Designing a minibinder against nucleoside-triphosphatase B655_0239

How can a small helical protein cover a nonpolar patch while also satisfying the charged side chains and polar loops around it? Burying nonpolar surface generally pays, but a polar group stripped of water needs a new partner. This is the problem posed by our site on nucleoside-triphosphatase B655_0239 from Methanobacterium.

The target sequence is: MYIKNNQDGIMNVLITGPPGVGKTTLLNEIKNKIRDQGYSVGGMYCPEIREEDRRTGFNIIDIASRRKGILASTQNTEGPAVGKYKVNLDDIRDVGVLALKNALETSDYILIDEIAPMELASSSFSQTVWEVMESQKPVIAVIHQRSNHPFILKVKSREDVQIFNLNQENQDCLLKKILELLGINN

The starting 90-residue minibinder is: MTPADHLRDVAEQARFNPRQAYYVERFAEAAERSDVEGAERWYEKGAEYLKQIKDPDEAIRLDMIVFGMQDLLEDAKEEAARRRAAEEGQ

Here is the predicted structure of the unmutated complex.
């Protein structure tokens, strides 16, 4: 089964929106719909770690292999500080970057959750994200909403990018639009 | 060390100019006194100021701080919600 080429030259879909609005949920639904049509999905995502209902960090997980590391944590004593967390640069390299590189070789669709300050503490992450976006493979990424980071601005300015802003009211609408753009039946 | 103190330390290590430091301190003070609305207003001011930054290295550093403010603001909103729920259960 052929992967549908982007009809308007769009190869990269970006999802943005405020924290807690459901960006990861939307991305996961897109992943499930892609897989339901027999396509493979690679990439990475970064779920919250909670202790006693309080966020203490984020994992980093390879979608295809399910290999798991720590993106950032309040428990880390080394690494760059972002907010209350310290970032685990080794796990970004060994789980996140490797996930994206493997997806370039083996996956039909590539998902990235999230292109944001913690992940961008790693220059190898940004370099690999750029390589992925330059490829011929469709990419769906969550990207940080309020940022003046040079890499984020560069990514958002690409001509082969379409940006969707998720809010509390439009999740079903965006899911349908994104799946249509990707050539995936809803 | 409090979450607000972590933010102050990151800003100090990033060698923020006086205006950047001002936004961080105003946010931290509001957060420490549980003034969620005040903290949100200072976060919004910081995020708007970030749009004006042209220097790439400064933009990266401020972006990390504004992200940290957003994260702490969400923590504060969740804590306020938990306190309201606890009061209703008493």
């Amino acid at each position: 089964m052929y992967i549908k080429n982007n009809q308007d030259g769009i190869m990269n879909v970006l999802i943005t929106g405020p924290p807690g609005v459901g960006k990861t949920t939307l991305l996961n639904e897109i992943k499930n719909k892609i897989r339901d049509q027999g396509y493979s999905v690679g990439g990475m995502y970064c779920p919250e770690i909670r202790e006693e209902d309080r966020r203490t960090g984020f994992n980093i997980i390879d979608i295809a292999s399910r290999r798991k590391g720590i993106l950032a944590s309040t428990q880390n004593t080394e690494g760059p500080a972002v907010g209350k967390y310290k970032v685990n640069l080794d796990d970004i390299r060994d789980v996140g970057v490797l996930a994206l590189k493997n997806a370039l070789e083996t996956s039909d669709y590539i998902l990235i959750d999230e292109i944001a300050p913690m992940e961008l503490a790693s220059s190898s992450f940004s370099q690999t994200v750029w390589e992925v976006m330059e490829s011929q493979k469709p990419v769906i990424a969550v990207i940080h909403q309020r940022s003046n980071h040079p890499f984020i601005l560069k990514v958002k300015s690409r001509e082969d990018v379409q940006i969707f802003n998720l809010n509390q009211e439009n999740q079903d609408c965006l899911l349908k639009k994104i799946l249509e753009l990707l050539g995936i039946n809803n | 060390m409090t979450p607000a103190d972590h933010l102050r330390d990151v800003a100090e290590q990033a060698r923020f100019n006086p205006r950047q430091a001002y936004y961080v301190e105003r946010f931290a003070e509001a957060a420490e006194r549980s003034d969620v609305e005040g903290a949100e207003r200072w976060y919004e001011k910081g995020a708007e100021y970030l749009k004006q930054i042209k220097d790439p290295d400064e933009a990266i550093r401020l972006d990390m701080i504004v992200f940290g403010m957003q994260d702490l603001l969400e923590d504060a909103k969740e804590e306020a919600a938990r306190r309201r729920a606890a009061e209703e259960g008493q």

All structures and outcomes here are computed rather than measured, and real binding may differ.

The binder's fourth helix supplies most of the interface. Its M64 and F67 cover the nonpolar patch around target V82, while its D63 hydrogen-bonds to a target loop at S147 and N148. Further along, its D71, D75, E78 and E79 meet a basic cluster of target R50, R54, R55 and K84. Each step is compared with the parent sequence, the best design so far.

Could you say whether D63L/M64Y/R82L is a favourable change for binding? No, it is predicted to be strongly unfavourable, and the parent sequence stays. These fourth-helix swaps remove the aspartate bonded to the target loop, put a ring beside target V82, and take away the salt bridge to target D53. The variant cannot be placed reliably on the target, so we cannot tell which matters most.

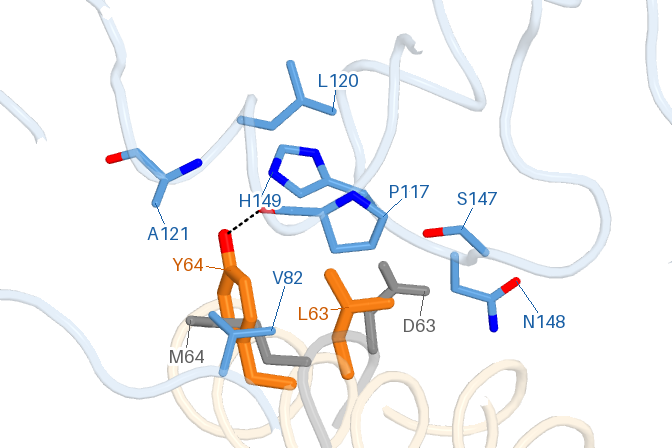
M64Y and D63L near target V82, S147 and N148, with old side chains gray, new ones orange and target residues blue. The close-ups each come from a single predicted structure, whose polar contacts are dashed; the text follows the consensus of the predictions, so the two can differ.

Is Q13R/F67W/Q70E deleterious to binding? No, it is predicted to be neutral, and is not kept. Tryptophan 67 retains phenylalanine's contacts with target V82, P117, M118 and H144 and adds Y85, suggesting room for a larger ring. Binder position 70 still rests against target P19, while position 13, in the first helix, has no lasting partner either way.

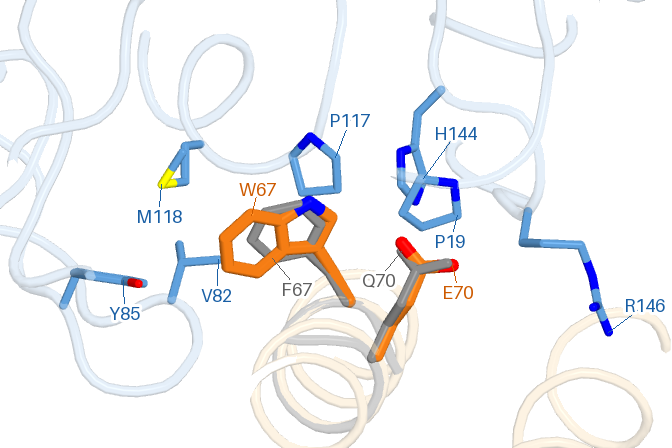
F67W and Q70E with target P19, V82, Y85 and M118.

Would you say I53Y/I60V/E78D raises binding? It doesn't; predicted binding falls, so we keep the parent sequence. The shortened binder residues hold their partners, V60 against target H149 and P150, and D78 with target R50. But the binder's loop position 53 and nearby L50 lose their backbone hydrogen bonds to target N148. Binder K51 picks one up, perhaps too little compensation.

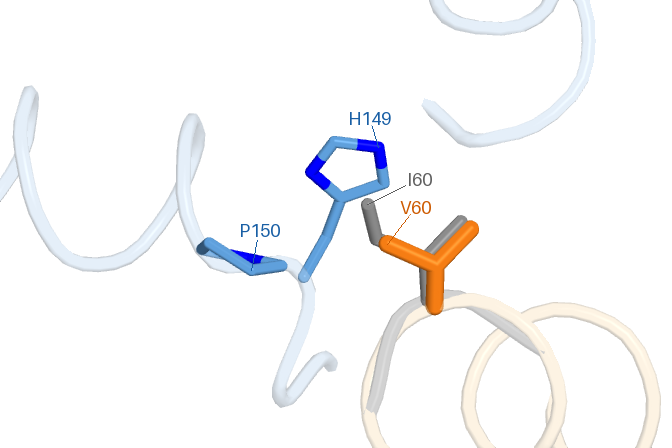
I60V beside target H149 and P150.

Does K51H/E78Q/R82K compromise recognition of the target? Yes, modelled recognition suffers, and the swaps are dropped. Histidine 51, in the third helix, engages target R146 through N148 far more than lysine did, but binder L50 lets go. Glutamine 78 reduces a salt bridge with target R50 to a hydrogen bond, and lysine 82 keeps target D53 but leaves R54. These losses may outweigh the gain.

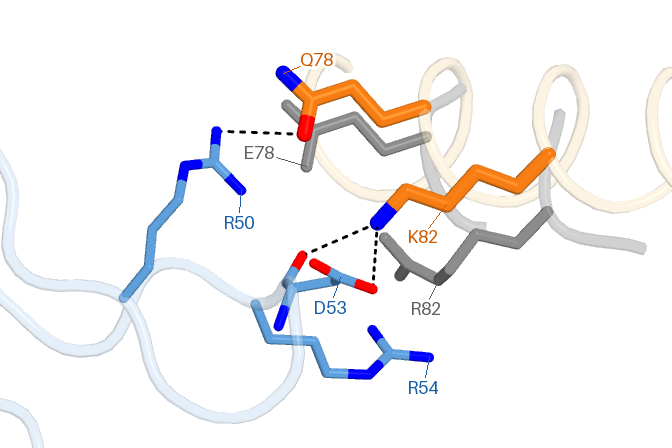
R82K and E78Q with target R50, D53 and R54.

Is L50N/K51L a favourable change? Yes, it is predicted to be favourable, and this becomes the parent sequence. In the third helix, asparagine 50 keeps the backbone hydrogen bond to target N148 but gives up leucine's packing. Leucine 51 only brushes the target loop, much as lysine did, and binder M64 gains target A121. A polar residue may suit position 50 better, though the contacts do not clearly explain the improvement.

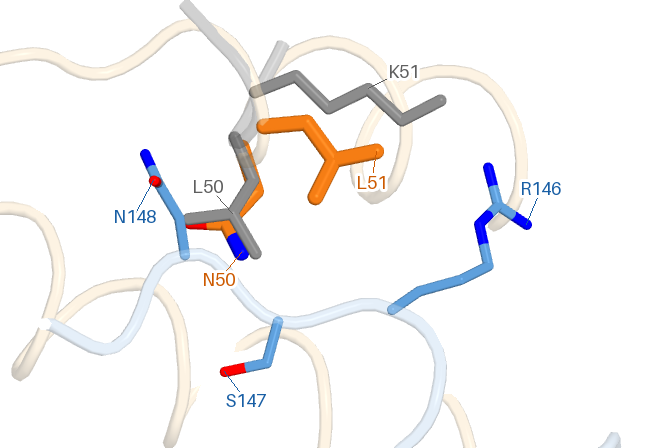
L50N and K51L beside target R146, S147 and N148.

Is Q52N/E79R deleterious? No, its predicted effect is neutral, and the parent sequence stands. Binder position 52 grazes target N148 before and after. Reversing the charge at position 79 removes a salt bridge to target R54, while another appears between binder E48 and target R146. The lost bridge may be dispensable, or simply offset.

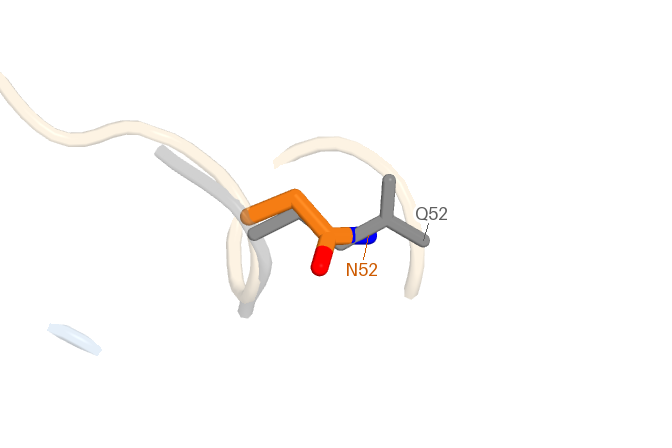
Q52N, with no target residue near enough to draw.

Does E29D/F67K/Q70E raise binding? It doesn't; predicted binding is flat, and nothing is carried forward. Lysine 67 loses the ring's contacts with target M118 and H144 yet still lies against V82 and P117, presumably through its hydrocarbon stem. Binder E74 gains a salt bridge to target R55, while binder D63 and D71 lose hydrogen bonds to target N148 and Y85, respectively. Position 70 stays on target P19, and position 29 remains outside the interface.

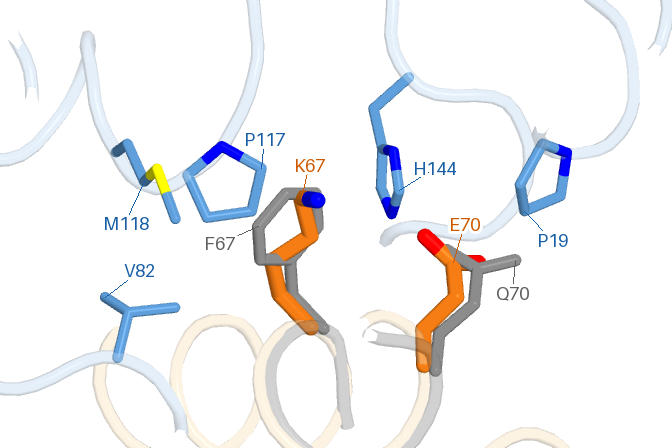
F67K and Q70E with target P19, V82, P117 and M118.

Does H6W/Q70F/E78Q compromise recognition? Yes, severely in the prediction, so the parent sequence stays. The new rings reach further, with first-helix W6 adding target G83 to K84, and F70 adding target P18 and H144 to P19. However, binder position 78 loses its salt bridge to target R50, as does E79 to target R54. Extra packing seems a poor substitute for charge pairing, although the rings could themselves be costly.

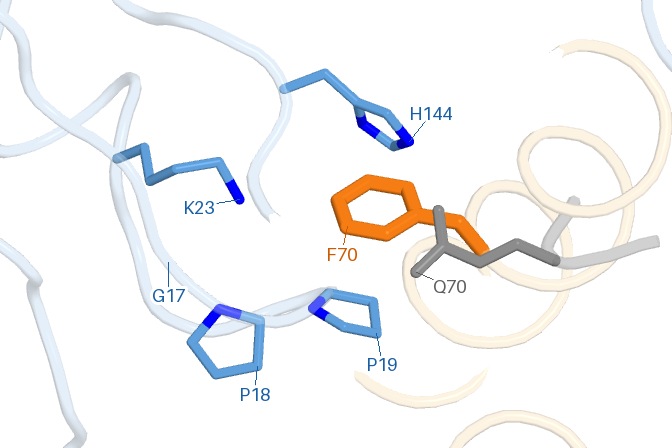
Q70F near target P18, P19 and H144.

Could you say whether F27M/R41E/F67K is favourable? Yes, predicted binding improves, and all three swaps enter the parent sequence. Lysine 67 again keeps target V82 and P117 while releasing M118 and H144, and binder E74 again pairs with target R55. Binder D63 now also touches target P117. Positions 27 and 41, in the second and third helices, make no steady contact before or after. Since F67K was neutral in other company, they may help indirectly, perhaps through helix packing or a more negative charge facing a basic site.

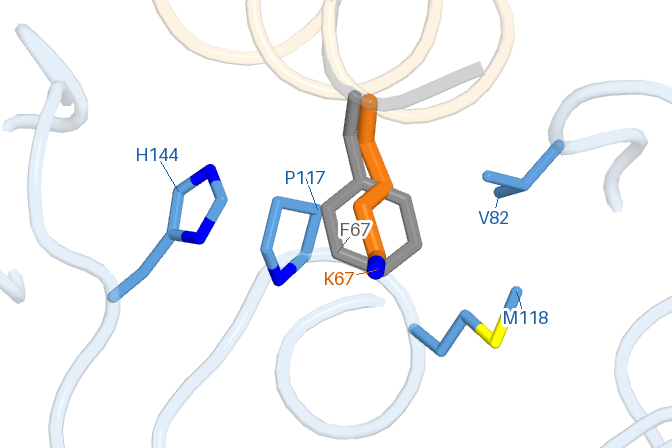
F67K with target V82, P117, M118 and H144.

Is M64S/G68Y/D75I deleterious? Yes, it is predicted to be highly deleterious, and is discarded. In the fourth helix, tyrosine 68 spreads over target V82 through Y85, which glycine hardly reached. But serine 64 gives up methionine's packing against target V82 and A121, and isoleucine 75 cannot form aspartate's salt bridges to target R55 and K84. Either loss, or the added bulk, could be responsible.

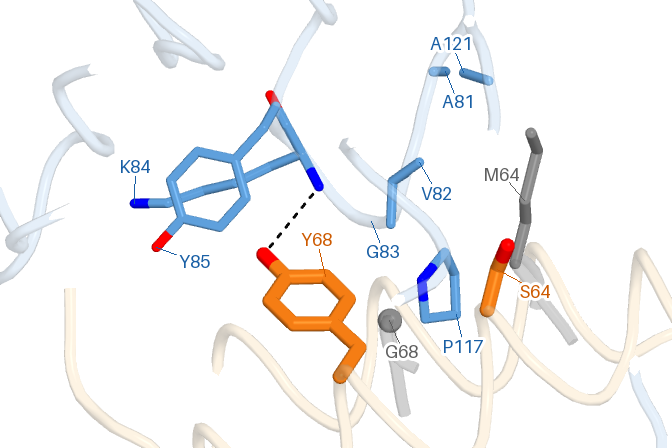
G68Y and M64S near target V82, K84, Y85 and A121.

Would you say Q13T/K67M/D71F raises binding? It doesn't; computed binding is about level, and we keep the parent sequence. Phenylalanine 71 trades a salt bridge with target R55 for nonpolar contact with F58, V82, Y85 and M118, apparently an even exchange. Methionine 67 adds target H144 to lysine's contacts, and threonine 13 loses only a faint touch.

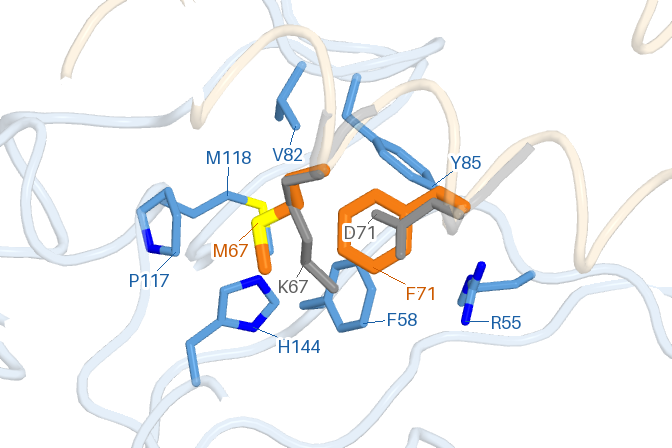
D71F and K67M among target R55, F58, V82, Y85 and H144.

Does N50Y/I60Y/D71Y compromise recognition? No, predicted recognition is essentially unaffected, and the parent sequence remains. Tyrosine 71 makes much the same trade as phenylalanine. Tyrosine 50 hydrogen-bonds along target S147 through H149, a loop that asparagine only skims in this parent sequence, while tyrosine 60 keeps target H149 but loses P150. A busier interface need not be a better one.

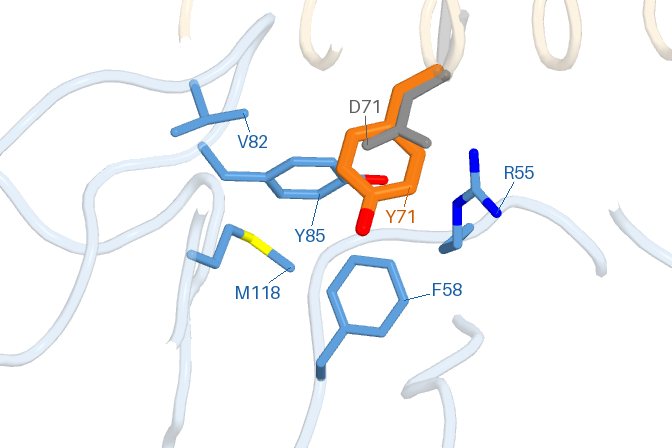
D71Y among target R55, F58, V82, Y85 and M118.

Is E44W/A47R/D63L a favourable change? No, it is predicted to be very unfavourable, and is set aside. No dependable bound arrangement emerges. In the third helix, the swaps remove a salt bridge to target R146 and put a positive charge near that arginine. Leucine 63 also cannot make aspartate's hydrogen bond to target S147. D63L has now accompanied two collapses, which makes it a suspect without isolating it.

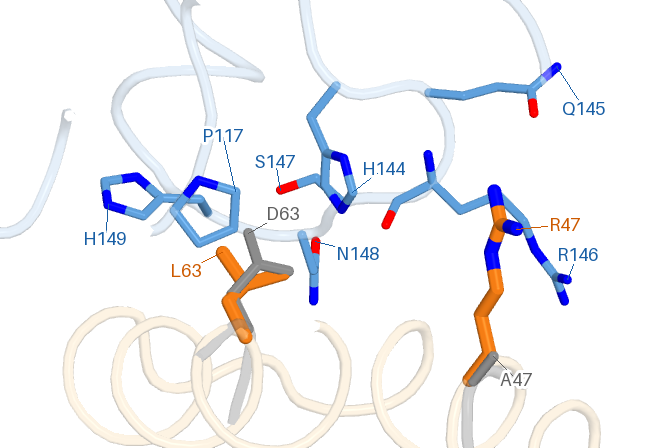
D63L and A47R laid onto the earlier design's pose, near target R146, S147 and N148.

Is L51M/E74R/D75L deleterious? Yes, the predicted harm is large, and the parent sequence stays. Again the complex is too uncertain to read. Binder L51 had rested against target R146 and S147, while E74 and D75 both paired with target R55, and D75 with K84 too. Replacing those acids with arginine and leucine plausibly turns attraction into repulsion.

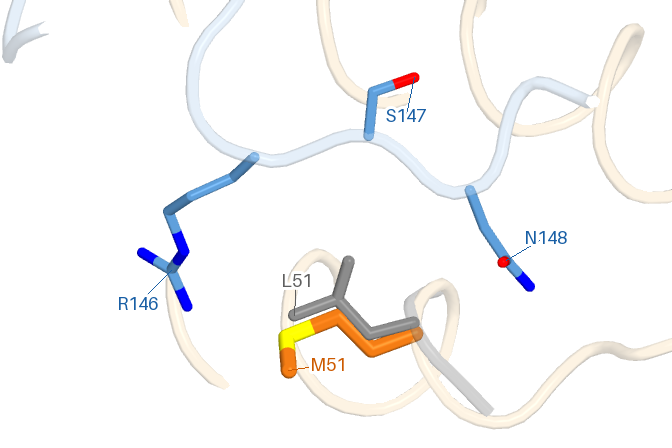
L51M laid onto the earlier design's pose, beside target R146, S147 and N148.

Does N50H/D57E/K67W raise binding? It doesn't; expected binding is flat, and the swaps are not kept. Tryptophan 67 adds target F58, Y85 and M118 to lysine's contacts, but binder E74 loses its bridge to target R55, possibly cancelling the benefit. Histidine 50 regains a backbone hydrogen bond to target N148, and position 57 remains without a partner.

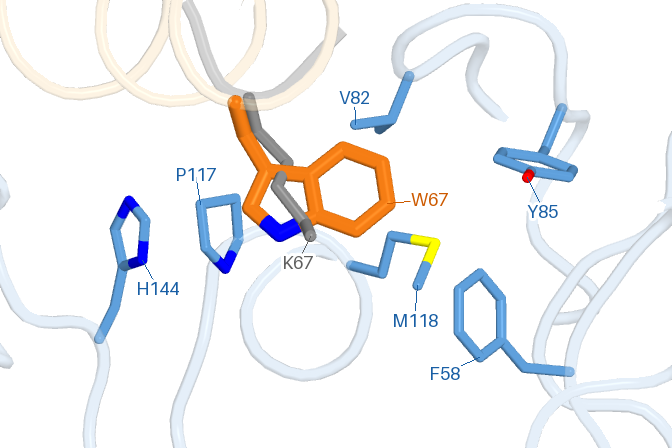
K67W among target F58, V82, Y85, P117 and M118.

Does Q70S/L72Y/R82K compromise recognition? Yes, predicted recognition drops sharply, and the parent sequence holds. Serine 70 still meets target P19, but tyrosine 72 loses leucine's seat on target G83 and K84. Lysine 82 keeps the salt bridge to target D53 yet sits near positive R50, and binder E79 parts from target R54. Lost packing and poorer charge matching may both contribute.

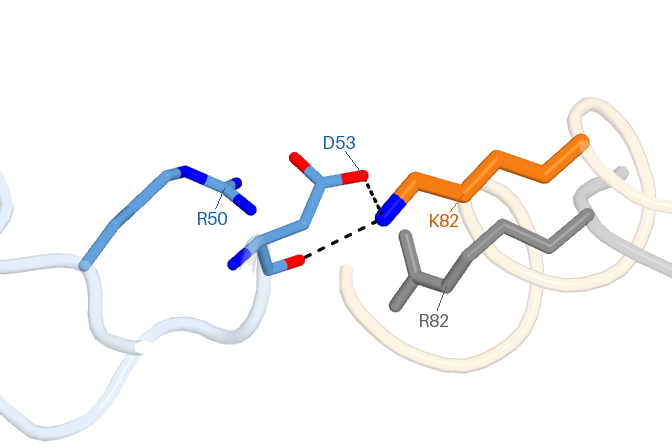
R82K near target R50 and D53, with the old binder laid onto the new pose.

The best design overall carries F27M/R41E/L50N/K51L/F67K. Its interface is modelled with confidence, and it is predicted to be far better than the start.

Its sequence is: MTPADHLRDVAEQARFNPRQAYYVERMAEAAERSDVEGAEEWYEKGAEYNLQIKDPDEAIRLDMIVKGMQDLLEDAKEEAARRRAAEEGQ

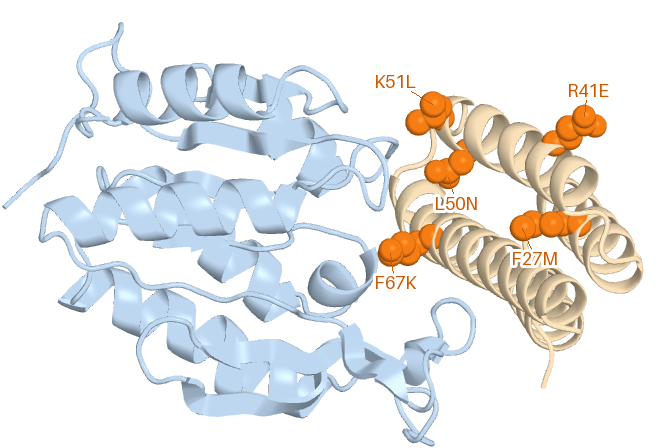
The final complex, with the target pale blue, the binder pale orange and side chains that differ from the start as orange spheres.

So what does this target want? The predictions favour a helix that presents acids to the basic cluster, with binder E74 and D75 facing target R55, D75 also facing K84, and E78 facing R50, followed by binder R82 pairing with target D53. At the polar loop, they favour binder D63 bonded to target S147, E44 paired with target R146, and the N50/L51 combination. Medium-sized nonpolar side chains at binder I60, M64 and L72 supply packing. Other positions look more tolerant, with 67 accepting lysine, methionine or a ring, and 71 accepting aspartate or a ring.

Because the swaps come in groups, these assignments are inferences. Still, the predictions argue against leucine at binder position 63, a nonpolar residue at 75, glutamine at 78 and lysine at 82, and against adding aromatic bulk simply to touch more of the target.